Student: An aspartate sits in a loop beside a hydrophobic helical patch on our target, a DUF4157 domain-containing protein from Methylobacteriaceae. The binder is a 77-residue minibinder.

Target: MSTADFQQQRVYDYEAAVVEPIAHFLLSRDDIRALVDRMCRLTGTPVPDIRFLGSTTIPCKAVVGPGVYRIDIADWGRTPPVVLHETAHLAQYADLAGRRELMARNHHGPVFVRLAIDIYSAFMDVDLDVLEKLATAHGVVFAPRRVNTTNFTSVSF

Starting binder: DDELSEEERKELKEMIEQLMREMGKLRVEGNGIYDKNGKKVTLKTVVTAAYKMFPNLDPKKMRKLIEILREMLRRMQ

Predicted complex (target, then binder):
């Protein structure tokens, strides 16, 4: 039993309750590419390949390894919250100078959540303060605001 | 199923009325919408207000609320 991803389910529950309702529309493959490109440009994240799985049940994920740098997007995950969530795993990887142990499992620790909610606020129609308050109400732990990630919300899209 | 019961529809209507009371009478000036204090009202404004006012609302109802608010703002512009 893994204790390394101690709040995975709470993060998923929080996102389903708070983030997903804000942007509940499907994106075309081109829109997904454009959104990923914009997010990577903003966060200084190398642009990944995008693999479209064509399934309604297969998990979406970020994959980093020898010769591999991509996100996998299933048909159910072609929404802004899911696309941003998977790309945020790559942003965390880039931000932590490739400390691979933090990326190996697509973990949802406090640093990931910090990046994710900053990104949700920057790209979606909701204030960061509300996202933080509701994350706390769902028992989700997130790192303190960081100068470079907090500045993302100030730059507005 | 997206269909709302009579009870759910009444509940959403009451929530929208509460939100509108908080913001006051909205004014359309030029190509923008403004509240009673002259602050610009966007979808971000109303979504943020909805979460502040109804932080424990069931996600399916919140989705419906946001859908209605988005359409209201679209029609005002």

How do they meet?

Tutor: All structures and binding effects here are computed and would need experiments to confirm them. That aspartate is the target's Asp127. The binder's helix 2 lies against it, nearby Asp125, and the hydrophobic Val18, Ile22, Val130 and Leu134. Helix 3 covers the target's Ala17, Pro21, Ile22 and His24. Each round alters the parent, the best binder so far.

Student: Would Glu67Asp with Arg70Asn hurt how the binder sticks?

Tutor: Yes, it's predicted to hurt badly, leaving no reliable pose. Glu67 has no steady contact, while Arg70 hydrogen-bonds to the backbone of the target's Ile22. Asparagine may fall short, but both new residues also suit helices less well, so the cause is unclear.

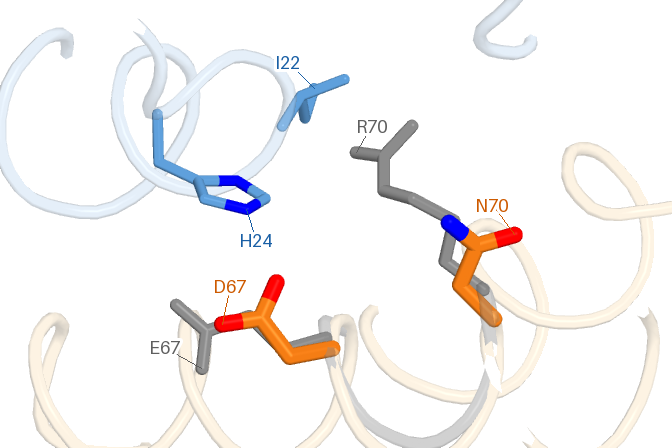
Arg70Asn and Glu67Asp near the target's Ile22 and His24, with old side chains gray, new ones orange and target residues blue. Dashes in these pictures mark polar contacts in a single prediction; some don't hold up in repeat predictions, and the text doesn't count them.

Student: Does Arg63Thr with Ile66Tyr impair binding?

Tutor: Yes, severely in the prediction, which finds no convincing placement. Arg63 rests on the target's Pro21 and His24, and Ile66 on Pro21 and Ile22. Threonine may be too short, or tyrosine too bulky.

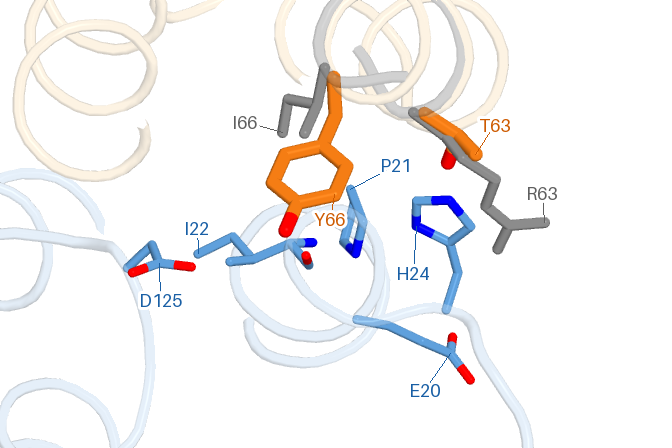
Ile66Tyr and Arg63Thr overlaid on the parent's pose, near the target's Pro21, Ile22 and His24.

Student: Is binding stronger or weaker with Tyr51Trp and Arg70Ser?

Tutor: Much weaker, as modelled, with no dependable pose. Tyr51 lies against the target's Val18, Ile22, Val130 and Leu134 and hydrogen-bonds to Val18's backbone. Tryptophan may crowd that patch, though Arg70 changes too.

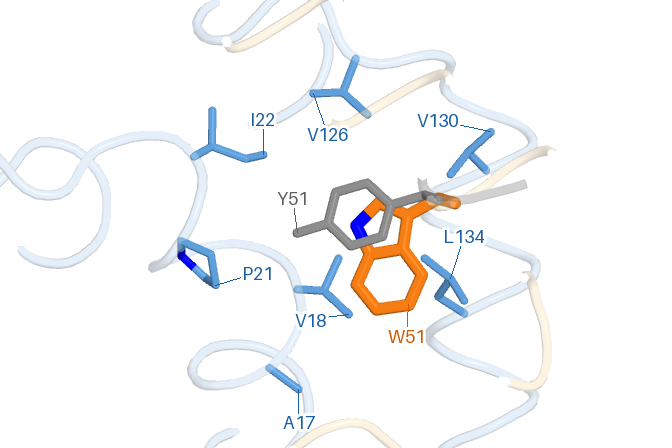
Tyr51Trp among the target's Val18, Ile22, Val130 and Leu134.

Student: Assess whether Tyr51Asn with Lys52Asp damages binding.

Tutor: It does; predicted binding suffers greatly, and the placement becomes uncertain. Tyr51's ring and Lys52's carbon chain both cover the target's Val130. Short polar residues probably make poor partners for this greasy surface.

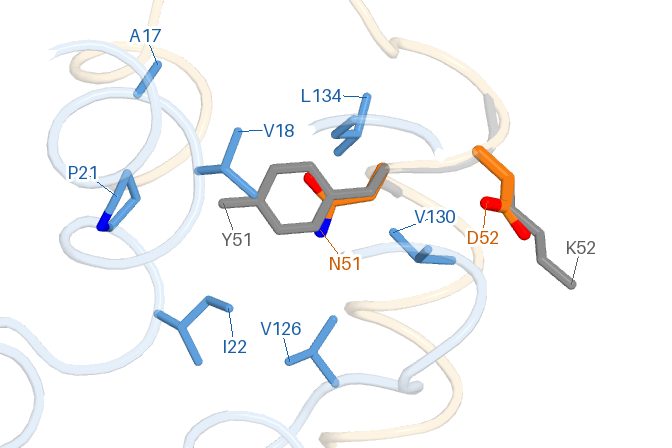
Tyr51Asn and Lys52Asp overlaid on the parent's pose, near the target's Val18, Ile22 and Val130.

Student: Does Leu43Asn weaken binding?

Tutor: No, it's predicted to strengthen it greatly, and this becomes the parent. Both residues touch the target's Asp125, but a polar amide plausibly suits a carboxylate better than leucine does. The binder's Arg70 also gains a salt bridge to Asp125.

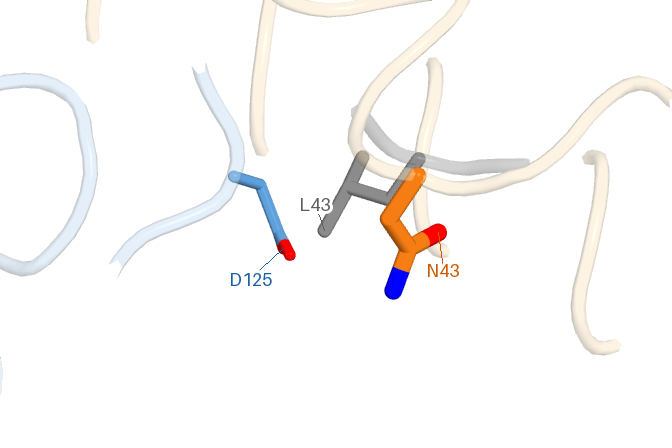
Leu43Asn beside the target's Asp125.

Student: Would Gly32Arg with Tyr51Leu hurt?

Tutor: No, it should help, and both carry forward. Position 32, on a binder strand, has no steady contact either way. Leu51 gives up Val18 and the hydrogen bond but keeps the target's Ile22, Val130 and Leu134. The binder's Val47 now reaches Val126, and Thr48 reaches Val130. Perhaps leucine lets helix 2 settle better, though its effect isn't isolated.

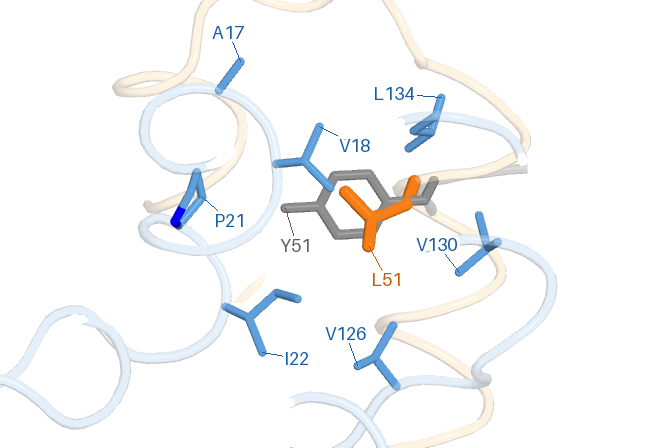
Tyr51Leu against the target's Ile22, Val130 and Leu134.

Student: Does Leu51Tyr with Ile66Phe impair binding?

Tutor: Yes, predicted binding falls sharply. Tyr51 regains its bond to the target's Val18, and Phe66 touches Pro21 as well as Ile22. But the binder's Asn43 and Val47 leave Asp125, and Thr48 loses its hydrogen bond to Asp127's backbone. The rings may lever helix 2 off that loop.

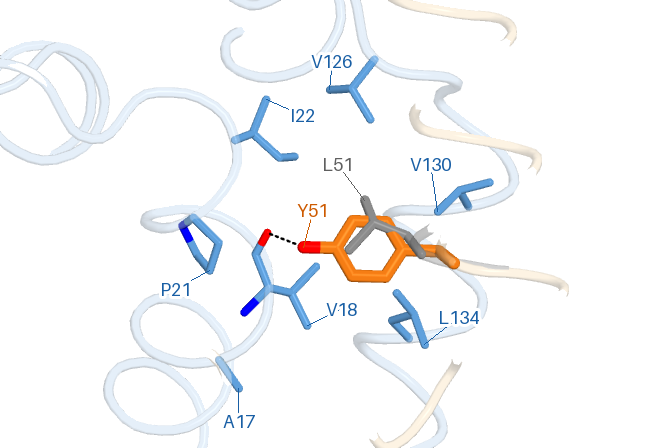
Leu51Tyr near the target's Val18, Ile22, Val130 and Leu134.

Student: Stronger or weaker with Lys44Pro and Met62Glu?

Tutor: Far weaker by prediction, without a trustworthy pose. Lys44 lies along the target's Asp125, Val126 and Asp127, forming a salt bridge with the last. Proline removes that charge and can distort a helix, while glutamate puts a charge where Met62 meets the target's nonpolar Pro21. Either could be responsible.

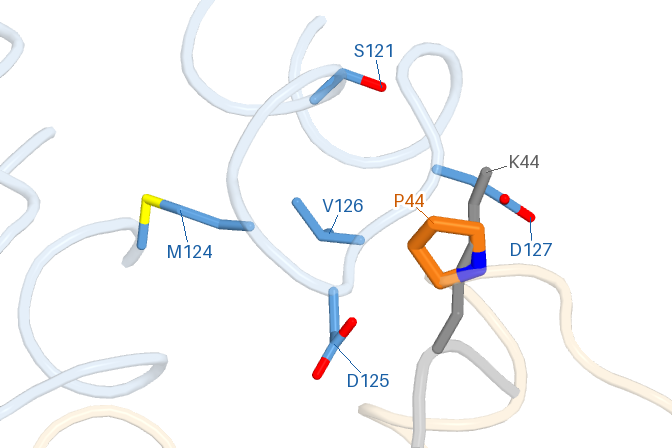
Lys44Pro overlaid on the parent's pose, beside the target's Asp125, Val126 and Asp127.

Student: Assess whether Arg63Tyr with Arg70Gln damages binding.

Tutor: It does; computed binding suffers heavily, and no clear arrangement emerges. In the parent, Arg63 hydrogen-bonds to the target's His24, and Arg70 links Ile22's backbone with Asp125. Both flexible, positive side chains go at once, so their effects can't be separated.

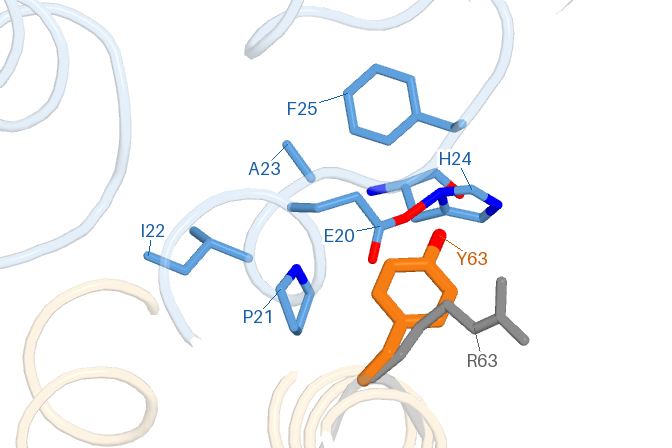
Arg63Tyr overlaid on the parent's pose, near the target's Pro21 and His24.

Student: Does Ile66Val with Arg70Gln weaken binding?

Tutor: Yes, markedly in the model, again with no settled pose. Valine may be too small to maintain Ile66's contact with the target's Ile22, though glutamine also can't supply Arg70's salt bridge.

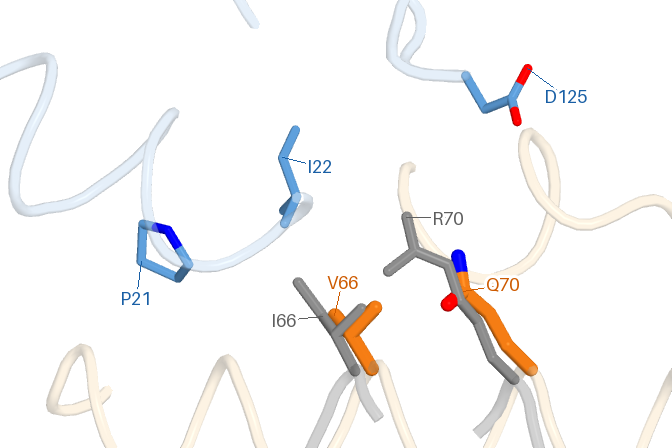
Ile66Val and Arg70Gln near the target's Pro21, Ile22 and Asp125.

Student: Would Thr48Asn with Lys52Leu hurt?

Tutor: No, it's expected to help, giving a new parent. Asn48 keeps threonine's hydrogen bond to the backbone of the target's Asp127 and adds one to its side chain. Leu52 offers Val130 a fully nonpolar partner. The binder's Leu51 gains Val18 and Pro59 gains Ala16, while Val47 loses Val126. Both substitutions may contribute.

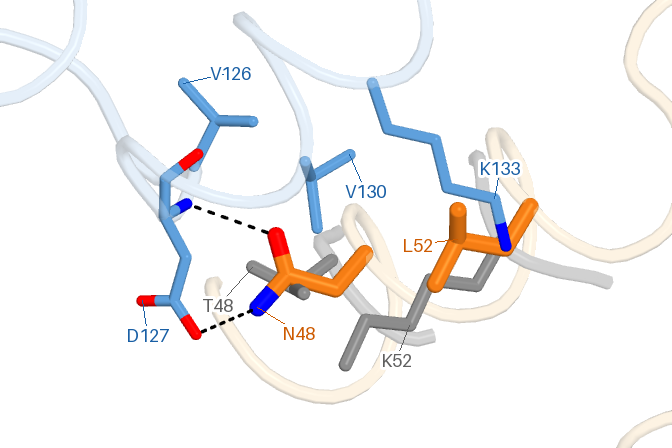
Thr48Asn and Lys52Leu beside the target's Asp127 and Val130.

Student: Does Lys44Arg with Arg63Lys impair binding?

Tutor: No; predicted binding is about equal, so the parent stays. Arg44 preserves the salt bridge to the target's Asp127. Lys63 still rests on Pro21 and His24, without the hydrogen bond. A long, positive side chain seems sufficient at both positions.

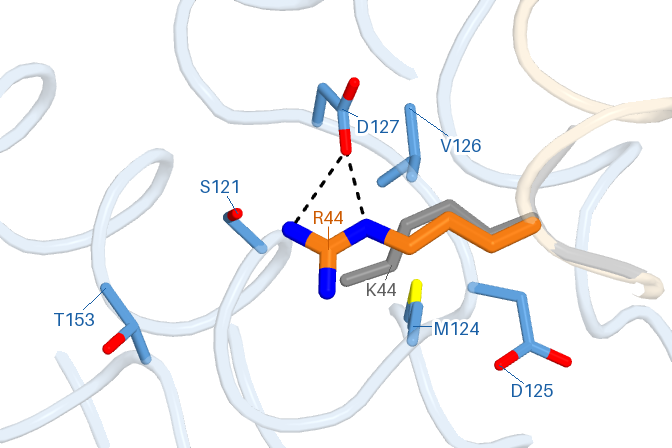
Lys44Arg beside the target's Asp125, Val126 and Asp127.

Student: Stronger or weaker with Asn48Leu?

Tutor: Much weaker, the prediction says, with no credible pose. Leucine is similar in size, but its side chain can't make asparagine's hydrogen bonds to the target's Asp127. As the only change, it points strongly to a need for polarity here.

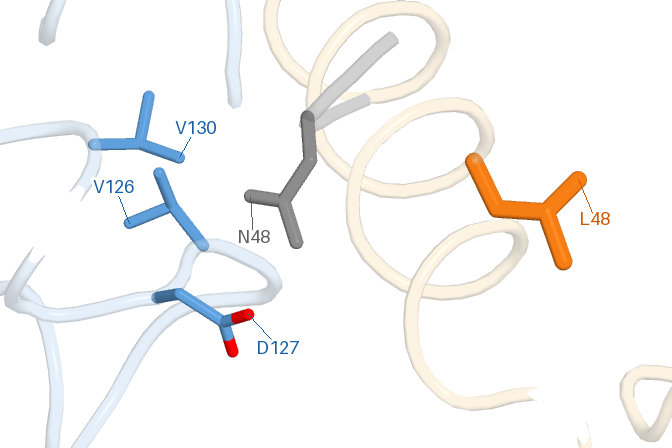
Asn48Leu overlaid on the parent's pose, near the target's Asp127 and Val130.

Student: Assess whether Arg70Ala damages binding.

Tutor: It doesn't; modelled binding is stable, and the parent is kept. Alanine loses the links to the target's Ile22 and Asp125, while the binder's Val47 regains Val126. Arg70 thus looks dispensable in this parent. The earlier losses involving it may reflect the accompanying substitutions, the replacement residue or the different parents.

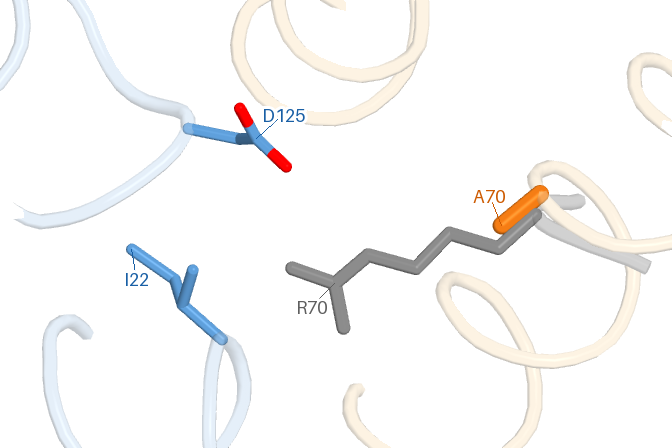
Arg70Ala near the target's Ile22 and Asp125.

Student: Does Ile66Trp weaken binding?

Tutor: Yes, it's predicted to weaken it greatly. Tryptophan touches the target's Pro21 and Ile22 just as isoleucine does, and only the binder's Pro59 loses a contact, with Ala16. That hardly explains so large a drop, but poor fit of a bulky ring would agree with the tyrosine and phenylalanine rounds.

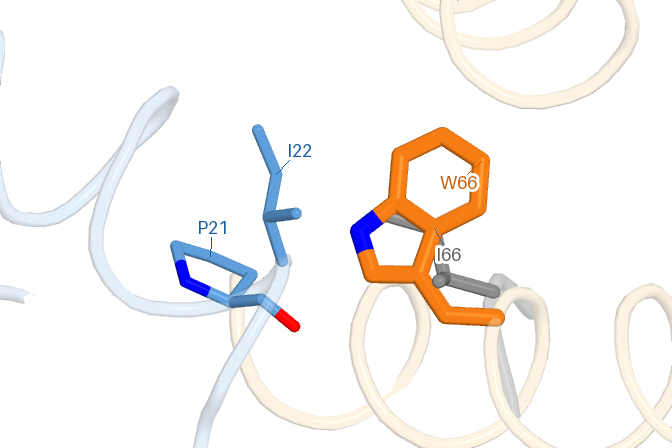
Ile66Trp against the target's Pro21 and Ile22.

Student: Would Lys44Arg with Val47Leu hurt?

Tutor: Yes, it's predicted to hurt. Arg44 bridges both of the target's Asp125 and Asp127 but leaves Val126. Leu47 keeps Ile22 and trades Asp125 for Val126. The binder's Asn43 and Arg70 lose Asp125, and Ile66 loses Ile22. Since Arg44 was tolerated before, crowding by leucine is the likelier cause.

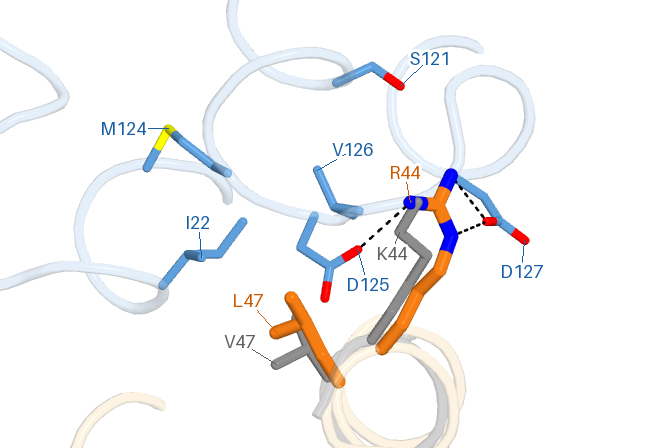
Lys44Arg and Val47Leu near the target's Ile22, Asp125, Val126 and Asp127.

Student: Does Val47Ala with Leu52Ala impair binding?

Tutor: Yes, computed binding is badly impaired. Ala47 loses the target's Ile22 and only grazes Asp125, while Ala52 no longer holds Val130. Elsewhere, the binder's Ile66 loses Pro21, Leu51 gains Leu134, and Arg70 swaps its Asp125 salt bridge for a backbone hydrogen bond. The alanines probably leave too much hydrophobic surface uncovered.

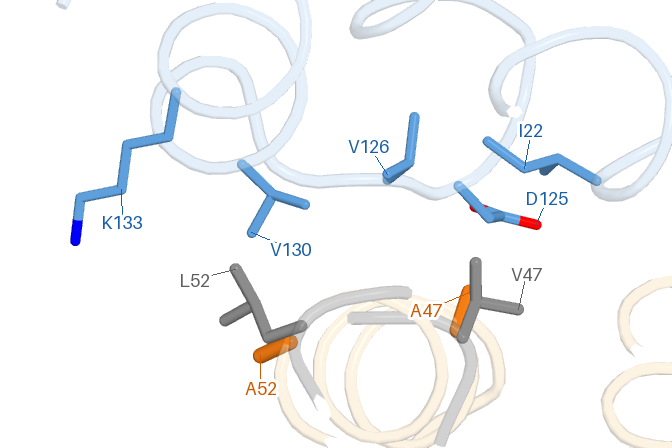
Val47Ala and Leu52Ala near the target's Ile22, Asp125 and Val130.

Student: Which design comes out best?

Tutor: The one carrying Gly32Arg, Leu43Asn, Thr48Asn, Tyr51Leu and Lys52Leu. It is predicted to bind far better than the start, with a confidently modelled interface.

Final binder: DDELSEEERKELKEMIEQLMREMGKLRVEGNRIYDKNGKKVTNKTVVNAALLMFPNLDPKKMRKLIEILREMLRRMQ

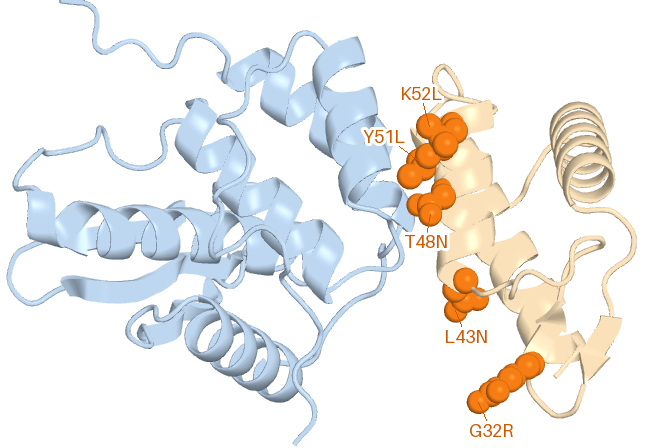
The final complex, with the target pale blue, the binder pale orange and side chains that differ from the start as orange spheres.

Student: So what does this target want?

Tutor: At its acidic loop, the predictions favor polar partners: asparagine at binder position 43 beside Asp125, and lysine or arginine at 44 and asparagine at 48 for Asp127. Across its Val18, Pro21, Ile22 and Val130, they favor moderately sized aliphatic residues: valine at binder position 47, leucine at 51 and 52, and isoleucine at 66. The binder's Pro59, Met62 and a long, positive residue at 63 complete the interface, while Arg70 appears optional.

They argue against leucine at 43 or 48 and a bulky ring at 66. From paired substitutions, and so less certainly, they also disfavor rings at 51, short polar residues at 51 and 52, proline at 44, resizing 47, and shrinking 52 or 66.